Substitutions in a nanobody against a MarR family regulator

The target was a MarR family winged helix-turn-helix transcriptional regulator from Scopulibacillus.

Target sequence, possibly one domain of the protein: MDIRKQINVEVTGSQSHLLQILEHYGPLKMSEVADHLQISLGGATSLVDRLHKINLVERLRSDEDRRVVKVALTDKGLKYLLDLREATNDVLKHYYKKLTPEELIEFERLCRKLFE

Starting nanobody, numbered sequentially along the chain: QVQLVESGGGLVQAGGSLRLSCAASGRTFIIGIMGWFRQAQGKEREFVATIYWFSGTTYYTNSVKGRFTISRDDATNTVYLQMNSLKPEDTAIYYCAADRGRIGMPGLLPELYNYWGQGTQVTVSS

Backbone model:
Amino acid sequence: MDIRKQINVEVTGSQSHLLQILEHYGPLKMSEVADHLQISLGGATSLVDRLHKINLVERLRSDEDRRVVKVALTDKGLKYLLDLREATNDVLKHYYKKLTPEELIEFERLCRKLFE
Amino acid sequence: QVQLVESGGGLVQAGGSLRLSCAASGRTFIIGIMGWFRQAQGKEREFVATIYWFSGTTYYTNSVKGRFTISRDDATNTVYLQMNSLKPEDTAIYYCAADRGRIGMPGLLPELYNYWGQGTQVTVSS
């Protein structure tokens, strides 16, 4: 099942990854976006432009130095990420139901241990 | 930022029923999962029941399955725990918790939740 069809919003994997980085780190300079995504500054600018056009991110300027621009999630961008998480977990629910609650708790502990 | 307020706790005889409520306020659109956890005297906080906000999918710990029901009211951003056939072993402080949710994580571990209520005492006498 294609999760993107469930959410009814066409956002690429790279665009989704950018939104997740902004959720985690908060507002970032374009250079920081490029570093996190492992892409060129031009590539990061292009991704941000596309997300800005559909109001998933916004640009913030510093009053102290108007050349400094940071990219931040909007509420719409955050809502998109939360809907994606819900849709993914809904797909997984019938697999989780095959486990006892005790097994599922232990599965979650092991996942946390492996990835944190 | 989300605030959670529990209510509905109290003293009840074994075999009785209670209904707990947890009202969420603030930036409630960020909630993807809510749940109830409990902590008995001298014990660690443990999973009781959770509900995914979008799908309504629920999970229950084994000791409450068939006796407790978690539900939600989307209009009021409130989650409920209906507790039937209560036993003395159900005595605990009951905490409401909420979180954005994590992909691939069922949400049964208390340490994965960012927002917590202050708790409501449930005491079941024999």

All structures and binding effects described here were predicted by computation, and none was measured.

1. With F29R, S55N and L108N in place, the binder was predicted to bind far worse than the starting sequence. Its Phe29 in CDR1 had rested against target Asp75 and Leu78, and Ser55 in CDR2 against target Asp90. Leu108 in CDR3 had touched target Leu104 and Ile105 while making a backbone hydrogen bond to target Glu108. The mutant could not be placed reliably on the target. Putting polar side chains against hydrophobic partners may have been costly, but no single substitution could be blamed.

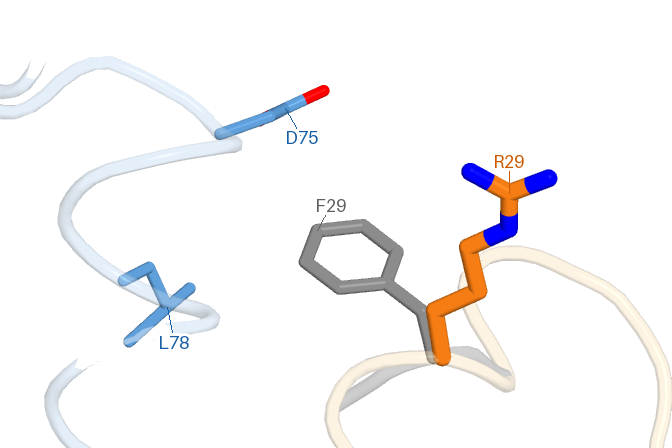
F29R near target Asp75 and Leu78, with the mutant laid onto the parent's pose, the old side chain gray, the new one orange and target residues blue. Dashes in these pictures mark polar contacts in a single prediction; the text goes by what most predictions agree on, which may be fewer bonds.

2. The predicted effect of F54L, T57S and M105D on binding was detrimental. In CDR2, Phe54 had contacted target Glu86, and Thr57 target Lys93. Met105 in CDR3 had lain against target Glu108, Cys111 and Arg112. No dependable pose emerged, so the new contacts were unknown. One possible problem was that a short, negative aspartate would sit poorly beside a glutamate, where methionine had offered a long, neutral chain.

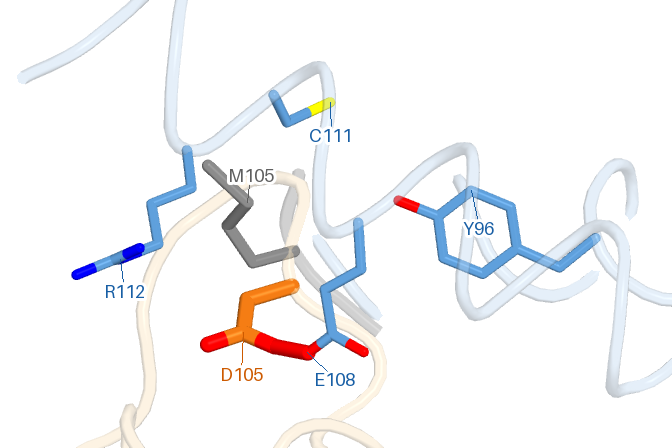
M105D with target Tyr96, Glu108, Cys111 and Arg112.

3. The F29L and Y52L mutant was compared with the parent sequence, and its predicted binding was judged about equivalent. Leu29 kept the contact with target Asp75 but not Leu78, while Leu52 in CDR2 kept target Glu86 but not Asn89. Binder Arg100 added a close contact with its salt bridge partner, target Glu23. Neither aromatic ring seemed essential, but the starting sequence remained the parent.

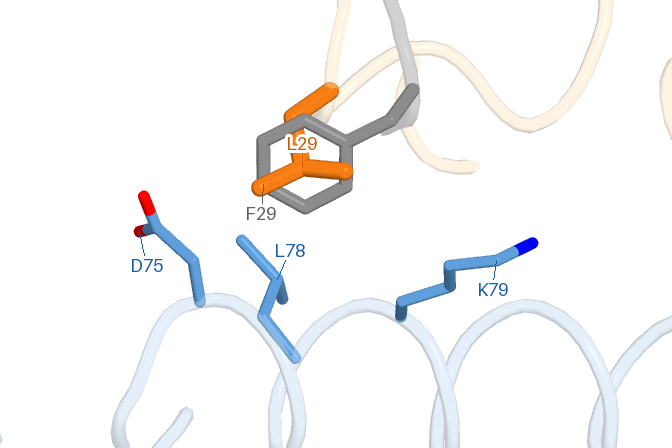
F29L with target Asp75, Leu78 and Lys79.

4. With P106L and L112F in CDR3, the binder was expected to bind far worse. Pro106 had nestled against target Tyr96, Leu104 and Glu108, and Leu112 had met target Glu108 and Arg112. Both replacements were bulkier, and the first also removed proline's restraint on the backbone. Either could have disturbed the loop's fit, but the modelled complex was too uncertain to show how.

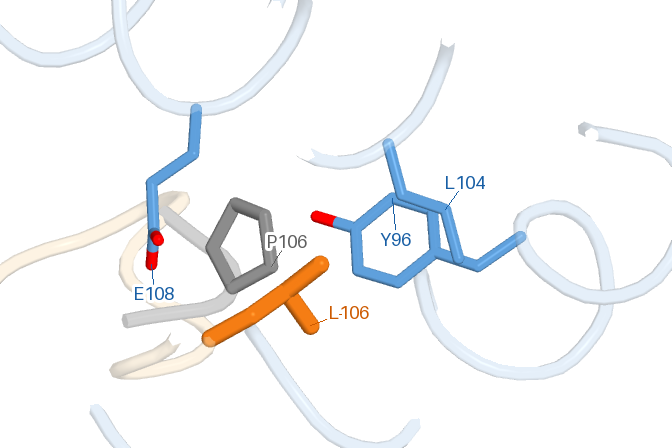
P106L with target Tyr96, Leu104 and Glu108.

5. The computed effect of G32D, R102Q and L112R was strongly detrimental. Gly32 in CDR1 had only grazed target Glu86, Arg102 in CDR3 had made a backbone hydrogen bond to target Asn89, and Leu112 had lain beside target Glu108 and Arg112. No trustworthy arrangement was found for the mutant. Charge repulsion was a plausible cause, since it introduced an aspartate near the target's Glu86 and an arginine near the target's Arg112.

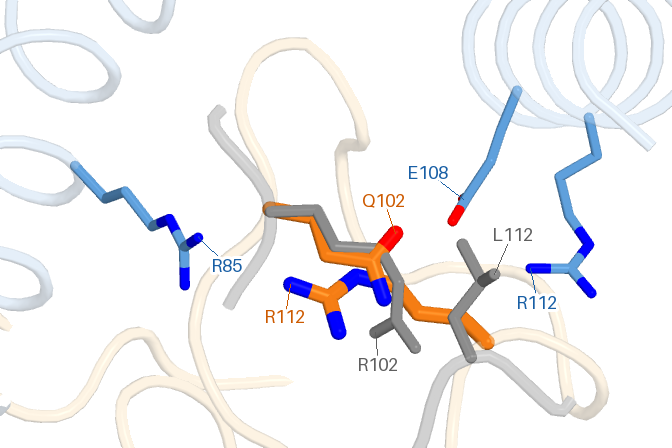
L112R and R102Q with target Arg85, Glu108 and Arg112.

6. The F54N mutant was set against the parent sequence, and its predicted binding was judged better. Like phenylalanine, Asn54 touched target Glu86 and made a backbone hydrogen bond to it, but its side chain now formed a hydrogen bond there too. An amide can donate to a carboxylate as a phenyl ring cannot, which probably explained the gain, even though binder Trp53 lost its backbone bond to the same glutamate. This mutant became the parent sequence.

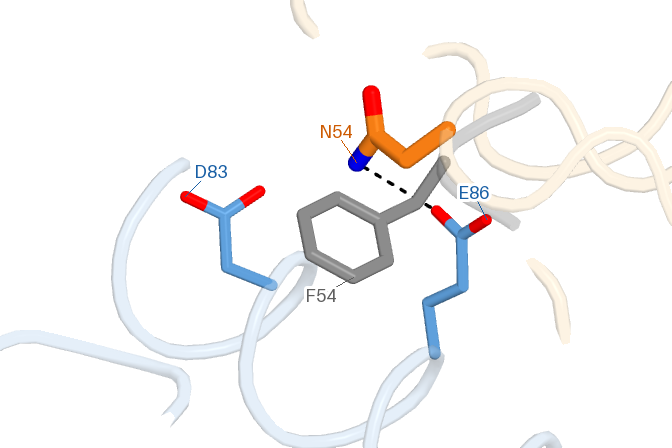
F54N with target Asp83 and Glu86.

7. Carrying I103S and P106L in CDR3, the binder was predicted to bind worse. Ile103 had leaned on target Arg85 and Thr88, whereas the smaller serine only brushed Arg85 and Asn89. Leu106 kept target Tyr96 and gained a backbone hydrogen bond to target Glu108, but gave up proline's close fit against that residue and target Leu104. Other contacts shifted, with binder Tyr59 leaving target Tyr96 and binder Leu109 losing its backbone bond to target Glu108. The lost packing seemed to outweigh the gains.

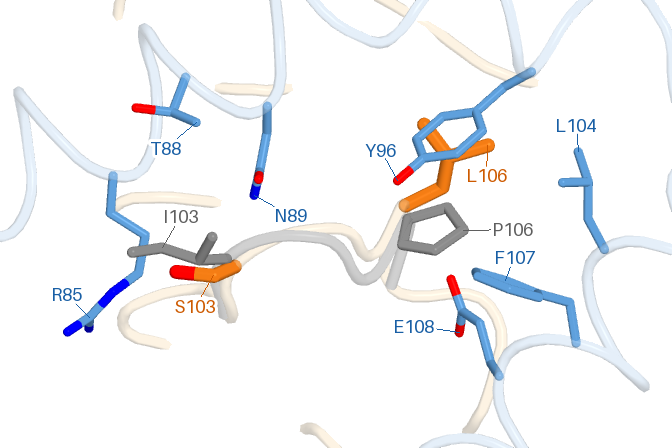
P106L and I103S with target Arg85, Thr88, Asn89, Tyr96, Leu104, Phe107 and Glu108.

8. The modelled effect of R27F on binding was detrimental. Arg27 in CDR1 had formed a salt bridge with target Asp75, while phenylalanine found no lasting partner. Binder Phe29 also lost its contact with Asp75, and Asn54 its side-chain hydrogen bond to target Glu86. As this was the only substitution, the result suggested that the positive charge helped anchor CDR1.

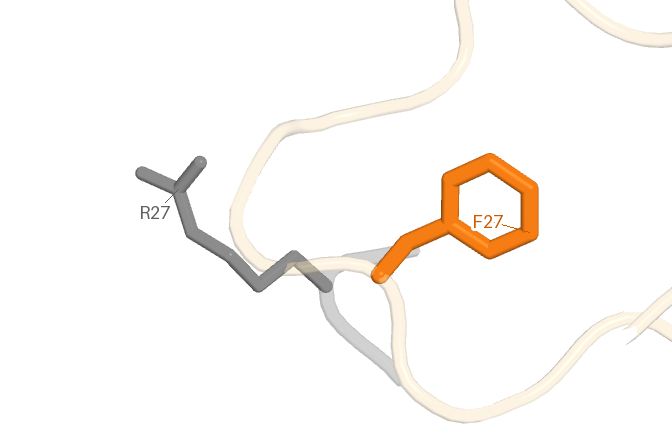
R27F, with the old binder laid onto the new pose and no target residue close enough to be drawn.

9. The I103P and G104F mutant was compared with the parent sequence, and its computed binding was judged better. In CDR3, Pro103 kept the contact with target Arg85 but let go of Thr88. Phe104 preserved glycine's backbone hydrogen bonds to target Asn89 and Tyr96, and its ring reached target Thr88 and Leu92. Binder Tyr52 also gained a contact with target Asp90, and binder Leu108 with target Pro101. The ring probably covered hydrophobic surface that glycine had left bare, and proline may have stiffened the loop. Both substitutions were carried forward, with their separate contributions unknown.

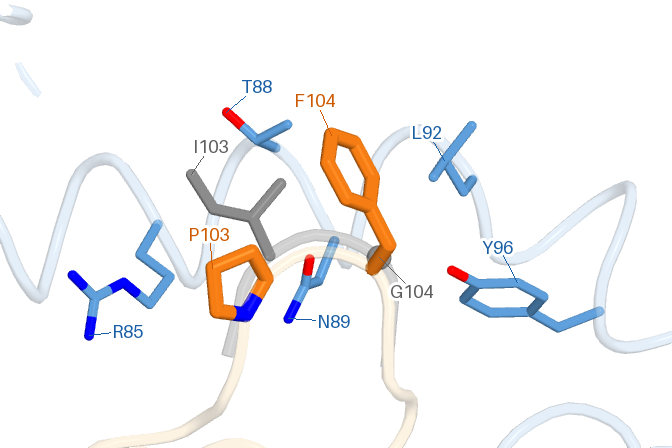
G104F and I103P with target Arg85, Thr88, Asn89, Leu92 and Tyr96.

10. With F29I, Y52L and G101P in place, the binder was predicted to bind better. Ile29 retained target Asp75 but lost Leu78 and Lys79, and Leu52 retained target Glu86 and Asp90 but lost Asn89. In CDR3, Pro101 kept glycine's backbone hydrogen bond to target Arg85 and fitted its ring against target Leu82, Arg85 and Glu86. Binder Trp53 regained its backbone bond to Glu86, and Ser55 its contact with Asp90. Similar trimming at positions 29 and 52 had been about neutral in mutant 3, which pointed to the proline without isolating it. All three substitutions joined the parent sequence.

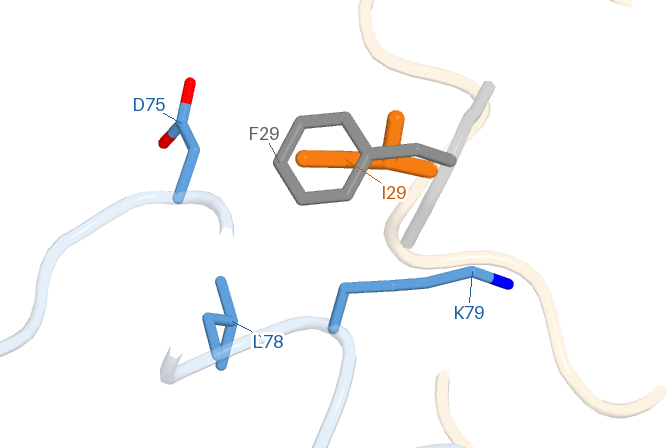
F29I with target Asp75, Leu78 and Lys79.

11. The predicted effect of R27L and P101S was strongly detrimental. Leu27 could not replace the salt bridge to target Asp75 and made no stable contact. Ser101 merely skimmed target Arg85, Glu86 and Asn89, lacking proline's snug fit and its backbone bond to Arg85. Binder Leu52 also came away from target Glu86 and Asp90, and Asn54 lost its side-chain bond to Glu86. Weakening two anchors at once may have loosened the neighboring CDR2.

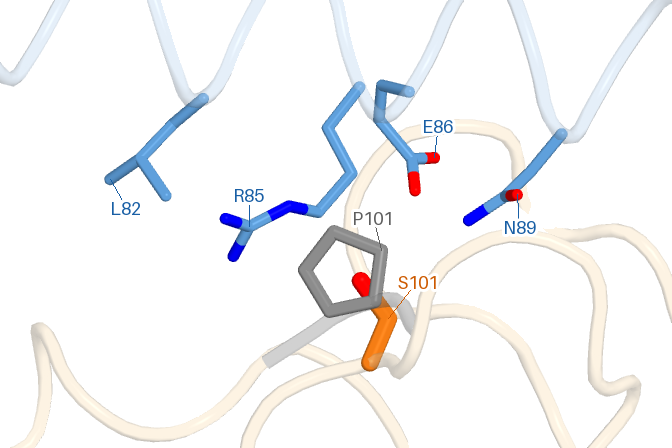
P101S with target Leu82, Arg85, Glu86 and Asn89.

12. The S55L and L112F mutant was set against the parent sequence, and its modelled binding was judged worse. Leu55 touched target Ile3, Glu86, Ala87 and Asp90 and kept the backbone bond to Glu86, but could not make serine's hydrogen bond to Asp90. Phe112 pressed against target Glu108 and Arg112, which leucine had hardly reached in this parent. Elsewhere, binder Ile30 left target Leu82, and binder Trp53 and Pro101 lost their backbone bonds to the target. The extra bulk apparently did not repay these losses.

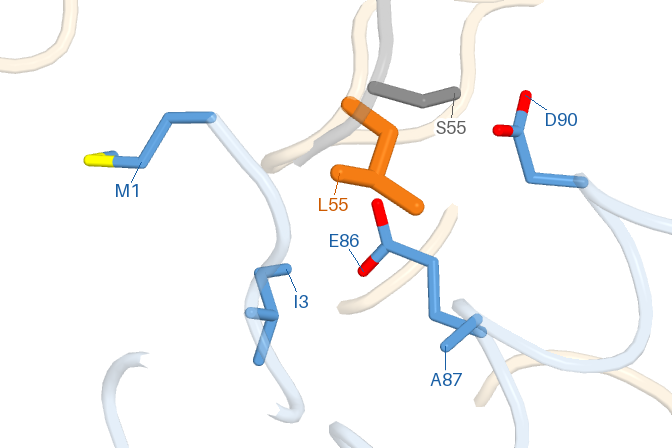
S55L with target Met1, Ile3, Glu86, Ala87 and Asp90.

13. With P106I and L112N in place, the binder was expected to bind about as well as before. Ile106 kept target Tyr96 and Leu104 and traded close packing with target Glu108 for a backbone hydrogen bond. Asn112 formed hydrogen bonds with target Glu108 and Arg112, suggesting that a neutral amide suited this charged spot. Losses elsewhere, including binder Leu109's backbone bond to Glu108, may have offset the gains. The parent sequence was retained.

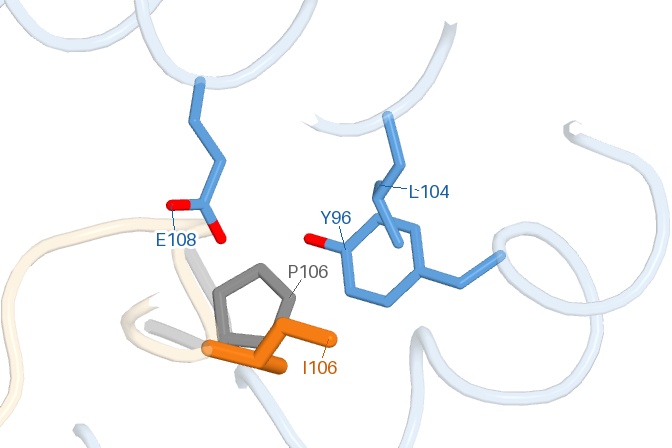
P106I with target Tyr96, Leu104 and Glu108.

14. The computed effect of Y59K and F104M was detrimental. Tyr59 in CDR2 had spanned target Tyr96, Lys97 and Leu104, but lysine reached only Leu104, and neighboring Thr58 lost its backbone bond to Lys97. Met104 reproduced phenylalanine's contact with target Leu92 and its backbone bonds to Asn89 and Tyr96, although binder Met105 lost its own bond to Asn89. The likelier culprit was position 59, where a broad ring gave way to a positive charge near a target lysine, but the substitutions were not tested separately.

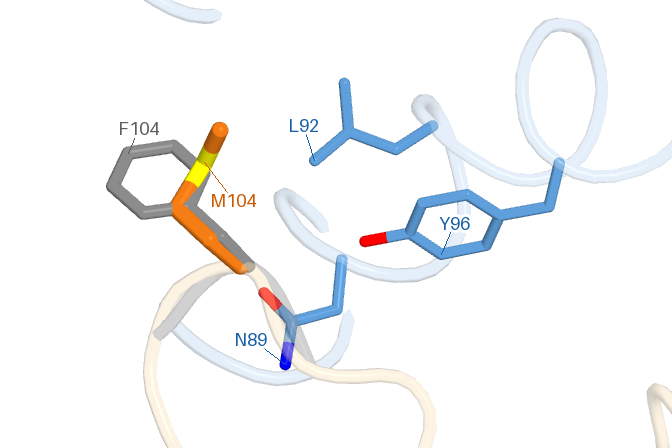
F104M with target Asn89, Leu92 and Tyr96.

15. The M105F mutant was compared with the parent sequence, and its predicted binding was judged worse. Phe105 kept the backbone bond to target Asn89 and the contact with Glu108, but lost target Cys111 and Arg112. Binder Phe104 picked up target Phe107 and Cys111 while losing its backbone bond to Tyr96. Binder Pro101 lost its bond to target Arg85, and framework Phe47 left target Ile105. The rigid ring seemed to unsettle a site that flexible methionine had fitted.

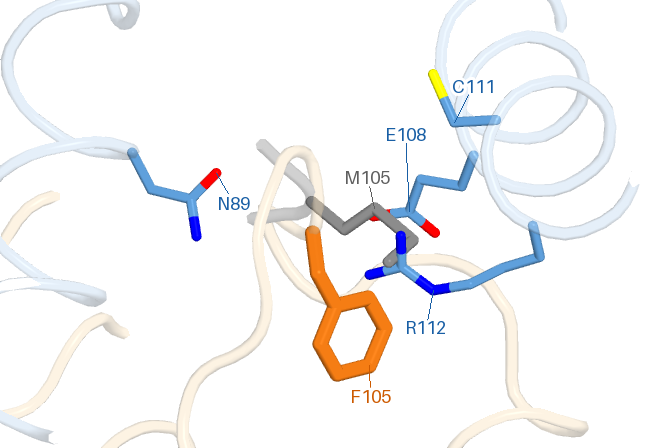
M105F with target Asn89, Glu108, Cys111 and Arg112.

16. Carrying N54E and L108R, the binder was predicted to bind far worse. Asn54 had made hydrogen bonds to target Asp83 and Glu86, both likely to repel a glutamate. Leu108 had occupied a hydrophobic patch of target Pro101, Leu104 and Ile105, probably a poor home for arginine despite the acidic residues nearby. The mutant gave no reliable pose, so both explanations remained inferences.

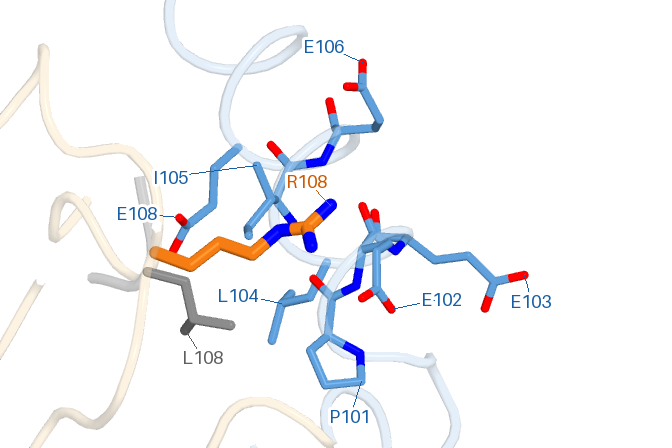
L108R near target Pro101, Glu102, Glu103, Leu104, Ile105, Glu106 and Glu108, with the mutant laid onto the parent's pose.

The best design overall was mutant 10, carrying F29I, Y52L, F54N, G101P, I103P and G104F. It was predicted to bind far better than the starting nanobody, with a confidently modelled interface.

Final sequence: QVQLVESGGGLVQAGGSLRLSCAASGRTIIIGIMGWFRQAQGKEREFVATILWNSGTTYYTNSVKGRFTISRDDATNTVYLQMNSLKPEDTAIYYCAADRPRPFMPGLLPELYNYWGQGTQVTVSS

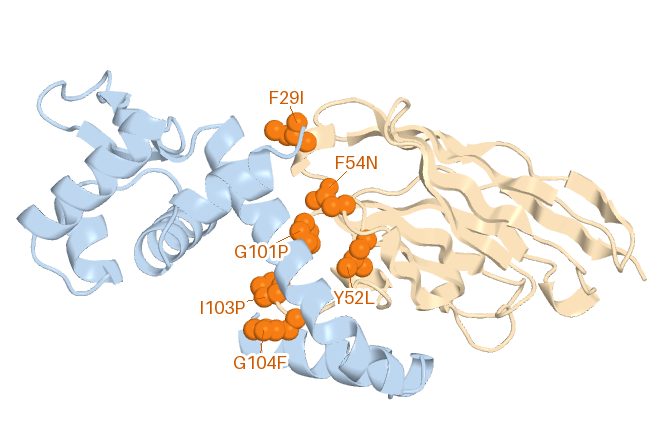
The whole final complex, with the target pale blue, the binder pale orange and the side chains that differ from the start shown as orange spheres.

Against this target's acidic residues, the predictions favored complementary charges and hydrogen bond donors. Binder Arg27 paired with target Asp75, and Arg100 (never varied) with Glu23. Asn54 bonded to target Asp83 and Glu86, and the small Ser55 to Asp90. Positions 29 and 52 accepted aliphatic side chains in place of aromatic rings.

Along the target's helices, the predictions favored well-fitted, largely nonpolar side chains. These were binder prolines 101 and 103 beside target Arg85, Phe104 against target Leu92, flexible Met105 by target Cys111, and Leu108 against target Pro101, Leu104 and Ile105. Binder Tyr59 and Pro106 met target Tyr96 and Leu104, though isoleucine at 106 was tolerated alongside Asn112. Backbone hydrogen bonds from CDR3 to target Arg85, Asn89, Tyr96 and Glu108 ran through the final interface.

The predictions disfavored losing the charge at binder position 27 and placing phenylalanine at 105. More tentatively, because these substitutions came in combinations, they argued against acidic residues near target Glu86 or Glu108, lysine at binder position 59, polar or charged residues at 108, serine at 101 or 103, leucine at 55 or 106, and phenylalanine or arginine at 112.